# Reading nanobody swaps against a bacterial relaxase

The target is a bacterial relaxase/mobilisation nuclease domain-containing protein.

Target sequence: MDILTQKRITDNGDGAGYFRHCVNYVYKDKLEPGEKLILTKGYGVCDTNPKYTYTQMYGVKEYFGKTGDNPVMHLVVSFDKNKVFDSITACNLTEIIAQHLRKNYQVITAVHYENQGGSLYHAHFVVNTVDIYNGKLYHSGIYELGQLAIFIHNLTGNFCKTEIKYEDPTK

Starting nanobody, numbered sequentially along its chain: DVQLQASGGGSVQAGGSLRLSCVASQNISSFLAMGWYRQVPGSQRERVALIFRRGTNYAGSVEGRFTISRDNAKNSIYLQMNNLKPEDSAVYYCRAYTSDSYWGQGTQVTVSS

In silico complex, binder last:
């Protein structure tokens, strides 16, 4: 079973801090034992320096006046370790999912290795929710999450469970 | 839009072989992936094999028996199916992944005991 997780913050009012945290987390600047950063890749944004990634994404938000609450979408796809157990496959699937998701949005992605919970590879997608041409916000409700899960199911051939995880960014 | 034409289905006895072909209407060298899916009536389509720019991936039920390959010059992918079993009977569909995804029409594979 694959798992598509949308990560959200608990209500603390610091959307810009959370956005910066999400970008930094993709680059995995702190590794726990047994964790690896496999690859980072940007779509419409720098992918070699988290400061530049953040600055470019935030610049778009400022241009359109969209620096308010929930300005970021953080998705994680945890691939079934019995079906995806090599880094090349994980990176290939991540690219396909990112291109499907991207449309007119900036996305920074990474593939992390962590043997946890029936998965070895975890694909992270941090999306600037502001359309780079018209400034409209990406709507990421239950329906949209379900449609993405259907796409992933069709791609991998595995049932894709959806979940929403609320996080405390102070921890 | 990408158009995909699958062919090569047919009937065969268990233990036999078939080769499926899928021709794309565009140059496939820039595609993210292509692959084969199959469907029995009343079920969802299941992934059989994917071929990426670099690498392949197989469903566990077909690994070692099926081989996906690509010929960029002919804008085609193939599925060589060996040691076929009755449970391999399905309609087989070709799929292409670009910035969008596209399905071909199906080709029926029937494996008799």
């Amino acid at each position: 079973m694959d798992i598509l997780t949308q990560k959200r913050i608990t209500d603390n009012g610091d959307g810009a801090g959370y956005f910066r945290h999400c970008v930094n987390y993709v680059y995995k600047d702190k590794l726990e034992p047994g964790e690896k950063l496999i690859l980072t890749k940007g779509y419409g944004v720098c992918d070699t320096n988290p400061k530049y990634t953040y600055t470019q994404m935030y610049g778009v938000k400022e241009y359109f006046g969209k620096t308010g609450d929930n300005p970021v979408m953080h998705l994680v796809v945890s691939f079934d370790k019995n079906k995806v157990f090599d880094s090349i496959t994980a990176c290939n699937l991540t690219e396909i999912i990112a291109q499907h998701l991207r449309k007119n949005y900036q996305v920074i992605t990474a593939v992390h290795y962590e043997n946890q919970g029936g998965s070895l590879y975890h694909a992270h997608f941090v999306v600037n929710t502001v359309d780079i041409y018209n400034g409209k916000l990406y709507h990421s409700g239950i329906y949209e999450l379900g449609q993405l899960a259907i796409f992933i199911h069709n791609l991998t051939g595995n049932f894709c469970k959806t979940e929403i995880k609320y996080e405390d960014p102070t921890k | 839009d990408v158009q995909l034409q699958a062919s090569g289905g047919g009937s065969v006895q268990a233990g036999g072989s078939l080769r499926l072909s899928c021709v794309a209407s565009q140059n496939i060298s820039s595609f993210l992936a292509m692959g084969w899916y199959r469907q029995v009536p009343g079920s969802q389509r299941e992934r059989v094999a994917l071929i990426f720019r670099r690498g392949t991936n197989y469903a566990g039920s077909v690994e070692g028996r099926f081989t996906i390959s690509r010929d960029n010059a002919k804008n085609s992918i193939y599925l060589q199916m060996n040691n076929l079993k009755p449970e391999d009977s399905a309609v087989y569909y070709c799929r292409a992944y670009t910035s969008d995804s596209y399905w071909g029409q199906g080709t029926q594979v029937t494996v008799s005991s």

All structures and outcomes described here come from a model's predictions, and none has been measured in an experiment.

## 1. Y97W

What happens when the binder's CDR3 tyrosine grows into a tryptophan? With Y97W, predicted affinity is lower than for the starting design, which remains the template.

Y97 rests against the target's I96, F151 and L155, a hydrophobic patch on its helices. Tryptophan keeps I96 and L155 but loses F151. Both side chains are aromatic, so the likely difficulty is fitting the larger double ring into this space.

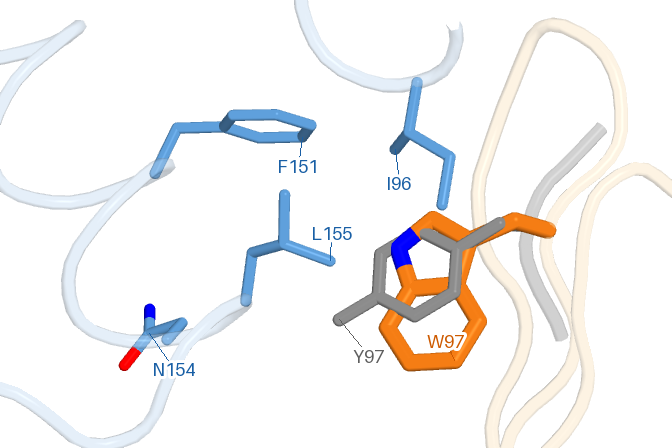
Y97W is shown beside target residues I96, F151, N154 and L155, with the old side chain gray, the new one orange and the target's residues blue. In every panel, a dashed line is a polar contact in that particular model; the text follows the consensus of the predictions, so the two can differ.

## 2. F52A

How does the binder fare with alanine in place of its CDR2 phenylalanine? F52A is expected to hurt, and the template keeps F52.

The ring lies against the target's N92, L93 and I96, whereas alanine reaches only N92. Binder Y37 also loses its hydrogen bond to the target's N154 backbone, and binder R54 loses its bond to N92. Some new packing appears, including binder A33 against target I96, but it apparently cannot replace the ring.

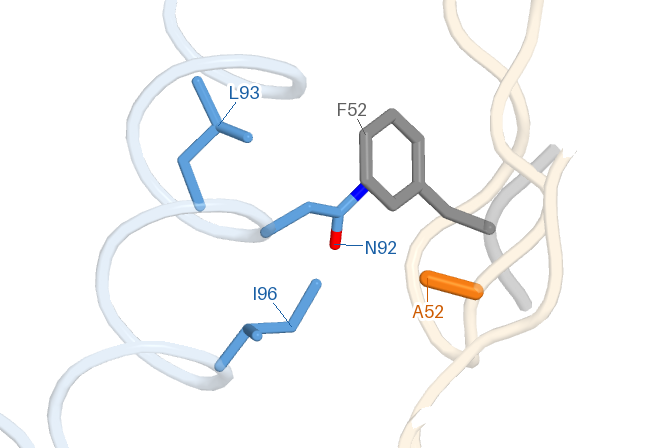
F52A is shown with target residues N92, L93 and I96.

## 3. F52Y

What if the same ring gains a hydroxyl? F52Y is disfavored by the calculation and is not kept.

Where phenylalanine sits firmly on the target's N92, L93 and I96, tyrosine only grazes them. A hydroxyl needs room and a polar partner, and it may keep the ring from settling on this partly hydrophobic surface.

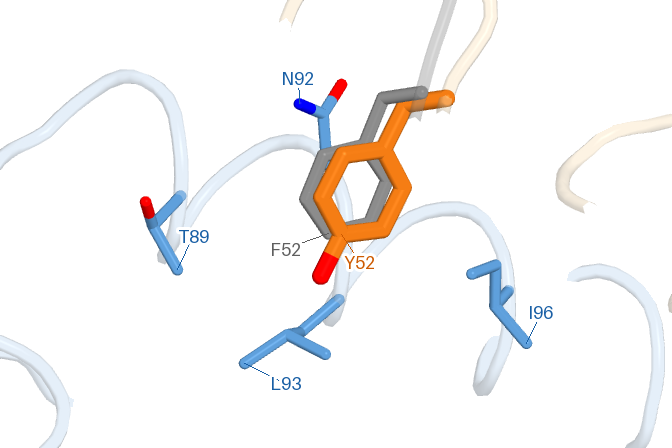
F52Y is shown with target residues T89, N92, L93 and I96.

## 4. R53M

What does trading a CDR2 arginine for methionine do? The predicted effect of R53M is negative, so the template is unchanged.

Binder R53 just brushes the target's E95, and methionine finds no lasting contact. Farther away, binder Y37 loses its hydrogen bond to the target's L155 backbone, and binder Q44 loses its bond to target H153. A positive charge near the acidic E95 may help position the binder even without close contact.

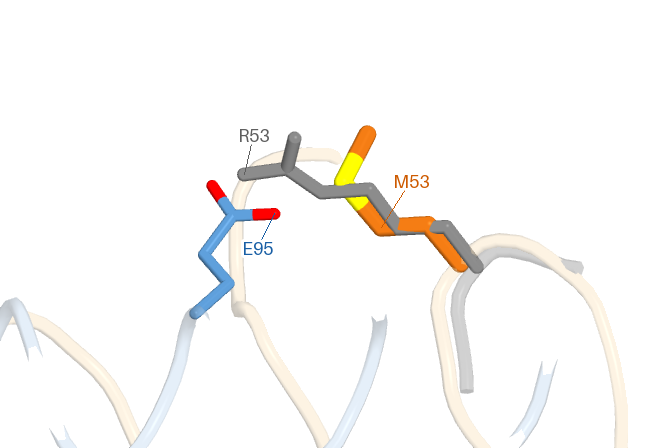
R53M is shown with target residue E95.

## 5. T98I

How does isoleucine compare with threonine at this CDR3 position? T98I is computed to be unfavorable, and T98 stays.

Either side chain makes only glancing contact with the target's Q99. The swap replaces a hydroxyl with more hydrocarbon and gains no packing, but the contacts do not explain the decline.

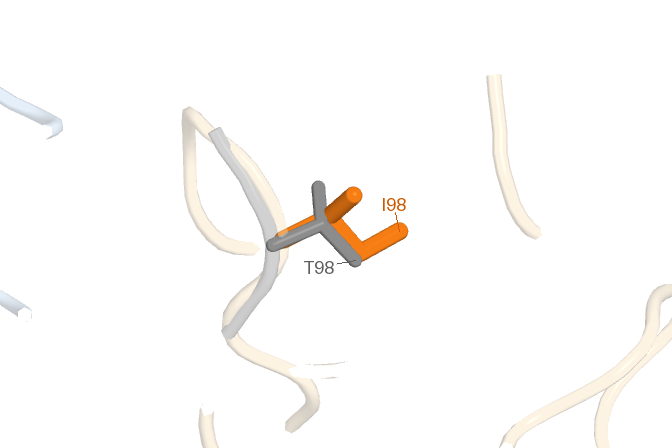
T98I is shown with no target residue near enough to be drawn.

## 6. R54D

What follows from reversing a charge in CDR2? Predicted affinity is higher with R54D, and this variant becomes the template.

Arginine bonds to the target's N92 through the binder's backbone, while aspartate offers that residue a side-chain hydrogen bond. A short carboxylate is a natural partner for an asparagine amide, though shedding the long, positive arginine may matter too. The gain comes even as binder F52 slips off target I96.

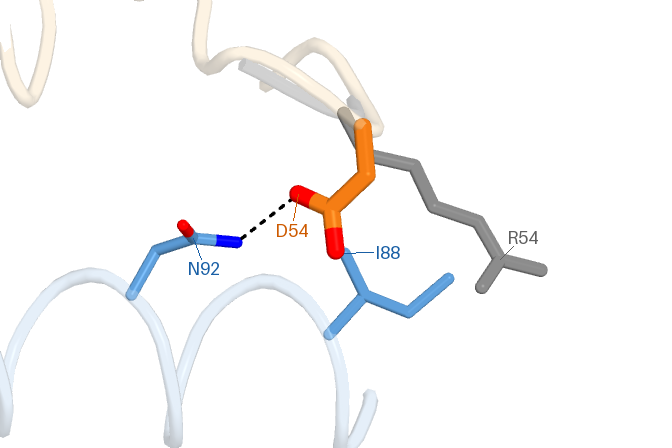
R54D is shown with target residues I88 and N92.

## 7. Y97F

What changes when the CDR3 tyrosine gives up its hydroxyl? Y97F leaves predicted affinity about the same, so the template retains Y97.

Phenylalanine stays on the target's I96 and L155 and loses F151. Other contacts shift both ways: binder R47 gains a hydrogen bond to the target's K83 backbone, for example, while binder Y37 loses its bond to the N154 backbone. The hydroxyl seems dispensable. Tryptophan also loses F151, so that loss alone is unlikely to explain its poorer result.

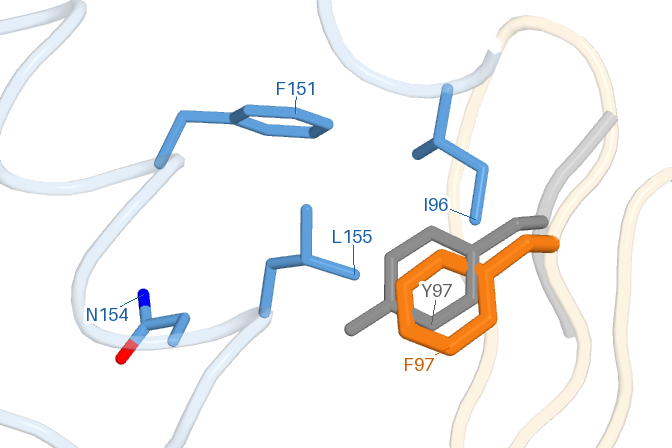
Y97F is shown with target residues I96, F151, N154 and L155.

## 8. S101A

What comes of turning a CDR3 serine into alanine? S101A is favored by the calculation and joins R54D in the template.

Both residues only skim the target's F151. Elsewhere, binder Y37 gains packing against target L155, and binder R47 loses packing against target T156. A methyl group may suit the edge of a hydrophobic patch better than a hydroxyl, although the contacts give no clear reason.

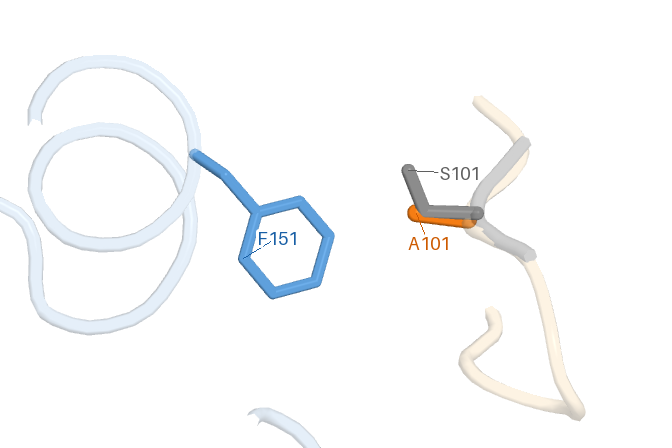
S101A is shown with target residue F151.

## 9. F52I

How does a branched aliphatic side chain perform in place of the CDR2 ring? Predicted affinity is far lower with F52I, and the swap is dropped.

In the current template, F52 lies against the target's T89 and N92. With isoleucine, the model cannot place the binder reliably, so no new contacts can be read. Together with alanine and tyrosine, this suggests that the site needs phenylalanine's flat, nonpolar shape and that hydrophobicity alone is insufficient.

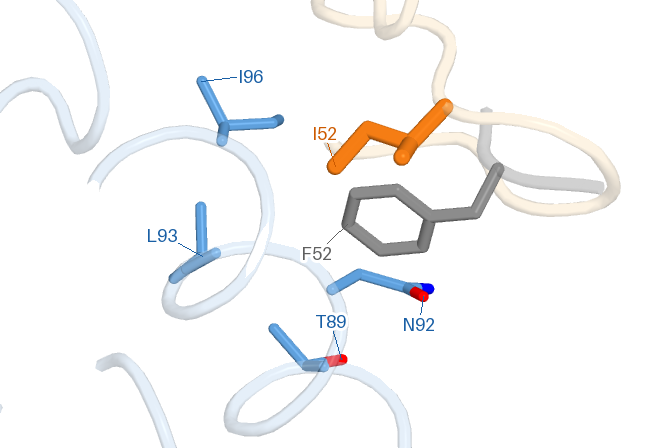
F52I is shown with target residues T89, N92, L93 and I96.

## 10. L32P

What does proline do in place of the CDR1 leucine? L32P is expected to hurt badly, so the template keeps leucine.

L32 nestles against the target's E95, I96 and Q99, while proline merely brushes E95 and I96. Binder A33 picks up I96, but binder Y37 and F52 lose their packing on target L155 and T89, respectively. Proline has less reach and restricts the backbone, so it probably both removes useful packing and distorts the loop.

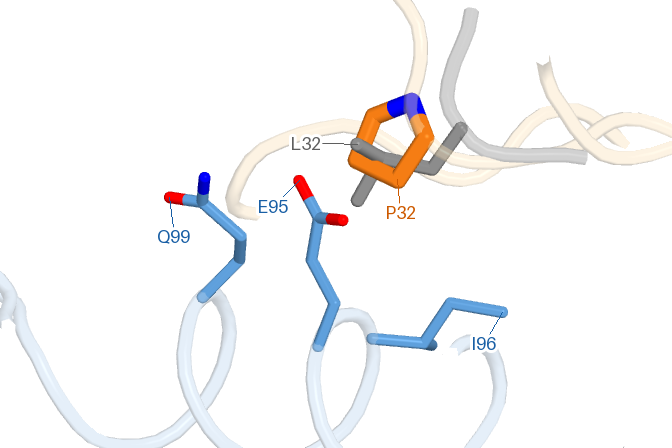
L32P is shown with target residues E95, I96 and Q99.

## 11. D54G

What happens if the CDR2 aspartate loses its side chain entirely? The predicted effect of D54G is negative, and D54 stays in the template.

The hydrogen bond to the target's N92 disappears, leaving glycine in faint contact with I88 and N92. Binder F52 regains target I96. In this template, the polar contact seems to be worth more than the recovered packing.

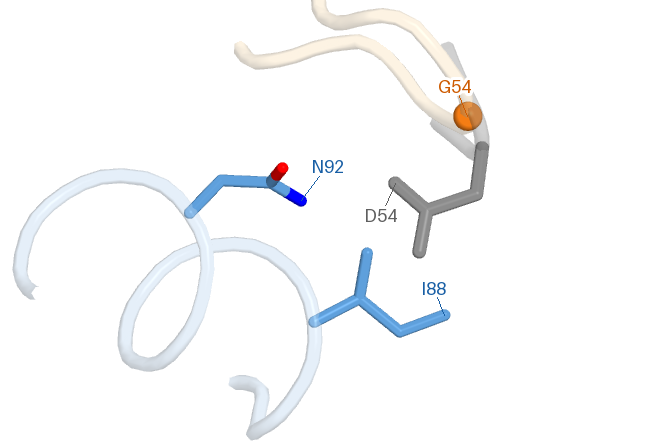
D54G is shown with target residues I88 and N92.

## 12. D100Y

How does the design respond to tyrosine in place of a CDR3 aspartate? D100Y is computed to be unfavorable and is set aside.

Neither residue holds a persistent contact with the target. Binder R47 regains packing on target T156, while binder Y37 loses it on target L155. The cause is unclear from these contacts, though an effect on loop shape or overall charge is possible.

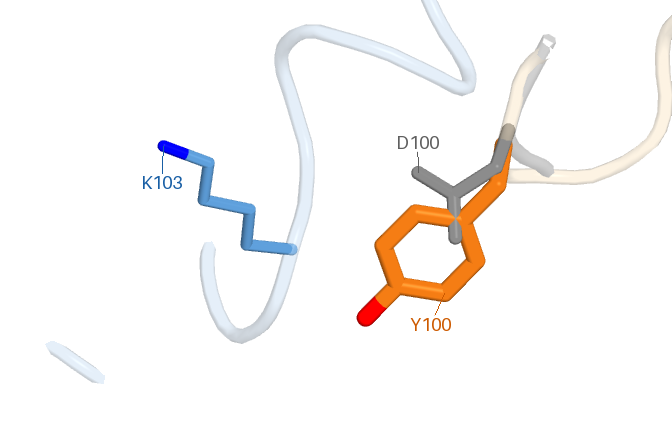
D100Y is shown with target residue K103.

## 13. N57D

What is the effect of changing a CDR2 amide into an acid? N57D is expected to help, and the template now carries it alongside R54D and S101A.

Asparagine rests against the target's T89. Aspartate preserves that packing and adds a hydrogen bond to the same residue, as suits a carboxylate facing a threonine. It also brings a negative charge close to the target's D86. The new bond appears to outweigh that repulsion.

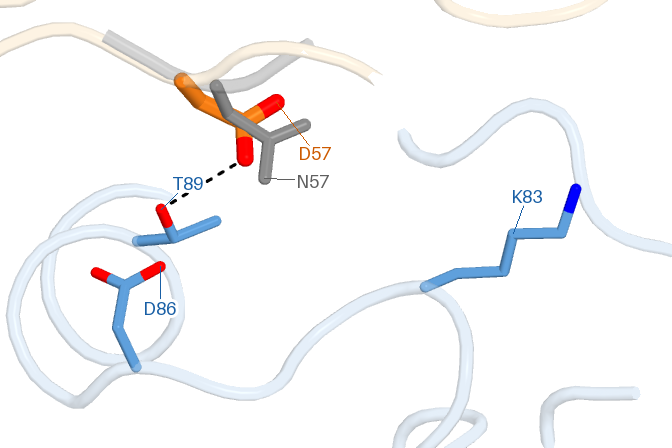
N57D is shown with target residues K83, D86 and T89.

## 14. D54G

How does glycine at binder position 54 fare with D57 in place? This time D54G is computed to be roughly neutral, and the template keeps D54.

The contacts change as before: the bond to target N92 goes, glycine grazes I88 and N92, and binder F52 recovers I96. They therefore do not explain the different outcome. Perhaps D57 now steadies CDR2 enough to make the D54 bond less important. A swap's value can depend on the template it enters.

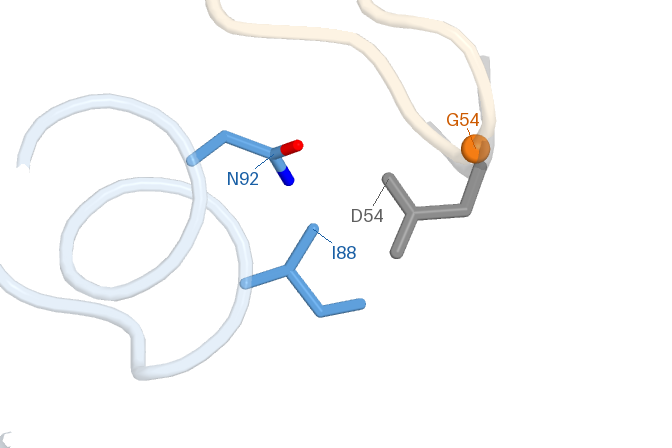
D54G is shown in the D57 template with target residues I88 and N92.

## 15. Y97R

What if arginine takes the place of the CDR3 tyrosine? Y97R is strongly disfavored by the calculation, and the template stands.

Y97 here lies against the target's I96 and L155. With arginine, the model finds no dependable arrangement of the complex. Losing the ring and putting a charge against hydrophobic side chains is a plausible cause, consistent with phenylalanine being tolerated.

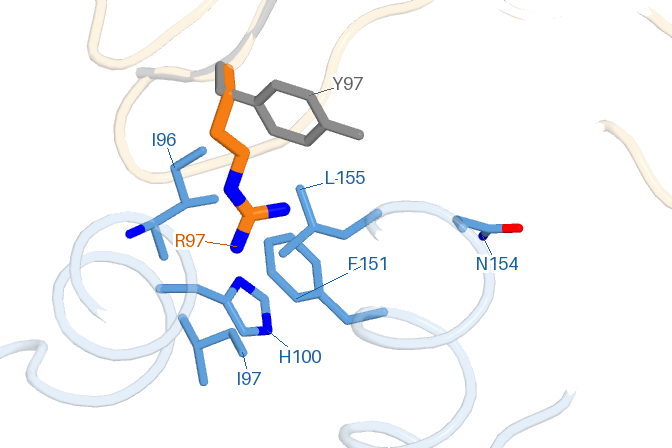
Y97R is overlaid on the template's pose with target residues I96, I97, H100, F151, N154 and L155.

## What the predictions favor

The best design overall combines R54D, N57D and S101A. Its predicted affinity is far higher than that of the starting nanobody, and its interface is modelled with confidence.

Final sequence: DVQLQASGGGSVQAGGSLRLSCVASQNISSFLAMGWYRQVPGSQRERVALIFRDGTDYAGSVEGRFTISRDNAKNSIYLQMNNLKPEDSAVYYCRAYTSDAYWGQGTQVTVSS

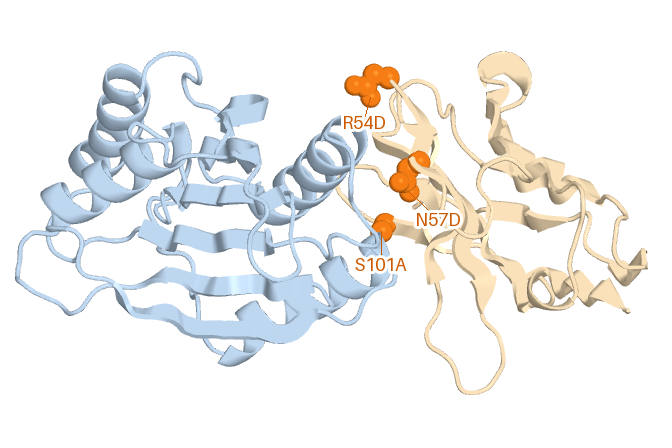
The whole final complex is shown with the target pale blue, the binder pale orange and the side chains that differ from the start as orange spheres.

The predictions favor well-fitted nonpolar side chains against the target's helices. Binder L32 covers target E95, I96 and Q99, and binder F52 covers T89 and N92. Binder position 97 needs a single aromatic ring, tyrosine or phenylalanine, against target I96 and L155. Alanine is preferred to serine at binder position 101, near target F151.

Short acidic side chains are favored in CDR2, where D57 bonds to target T89 and D54 bonds to target N92, although D54 matters less once D57 is present. The binder's Y37, R47 and R95 add hydrogen bonds to the target's backbone, at L155, at K83 and T156, and at N154, respectively, while binder Q44 rests on target H153. No variant tests those binder positions directly.

The calculations argue against proline at binder position 32, tryptophan or arginine at 97, and alanine, tyrosine or isoleucine at 52. They also disfavor R53M, T98I and D100Y, each of which trades a polar residue for a more hydrophobic one without giving it anything on the target to pack against.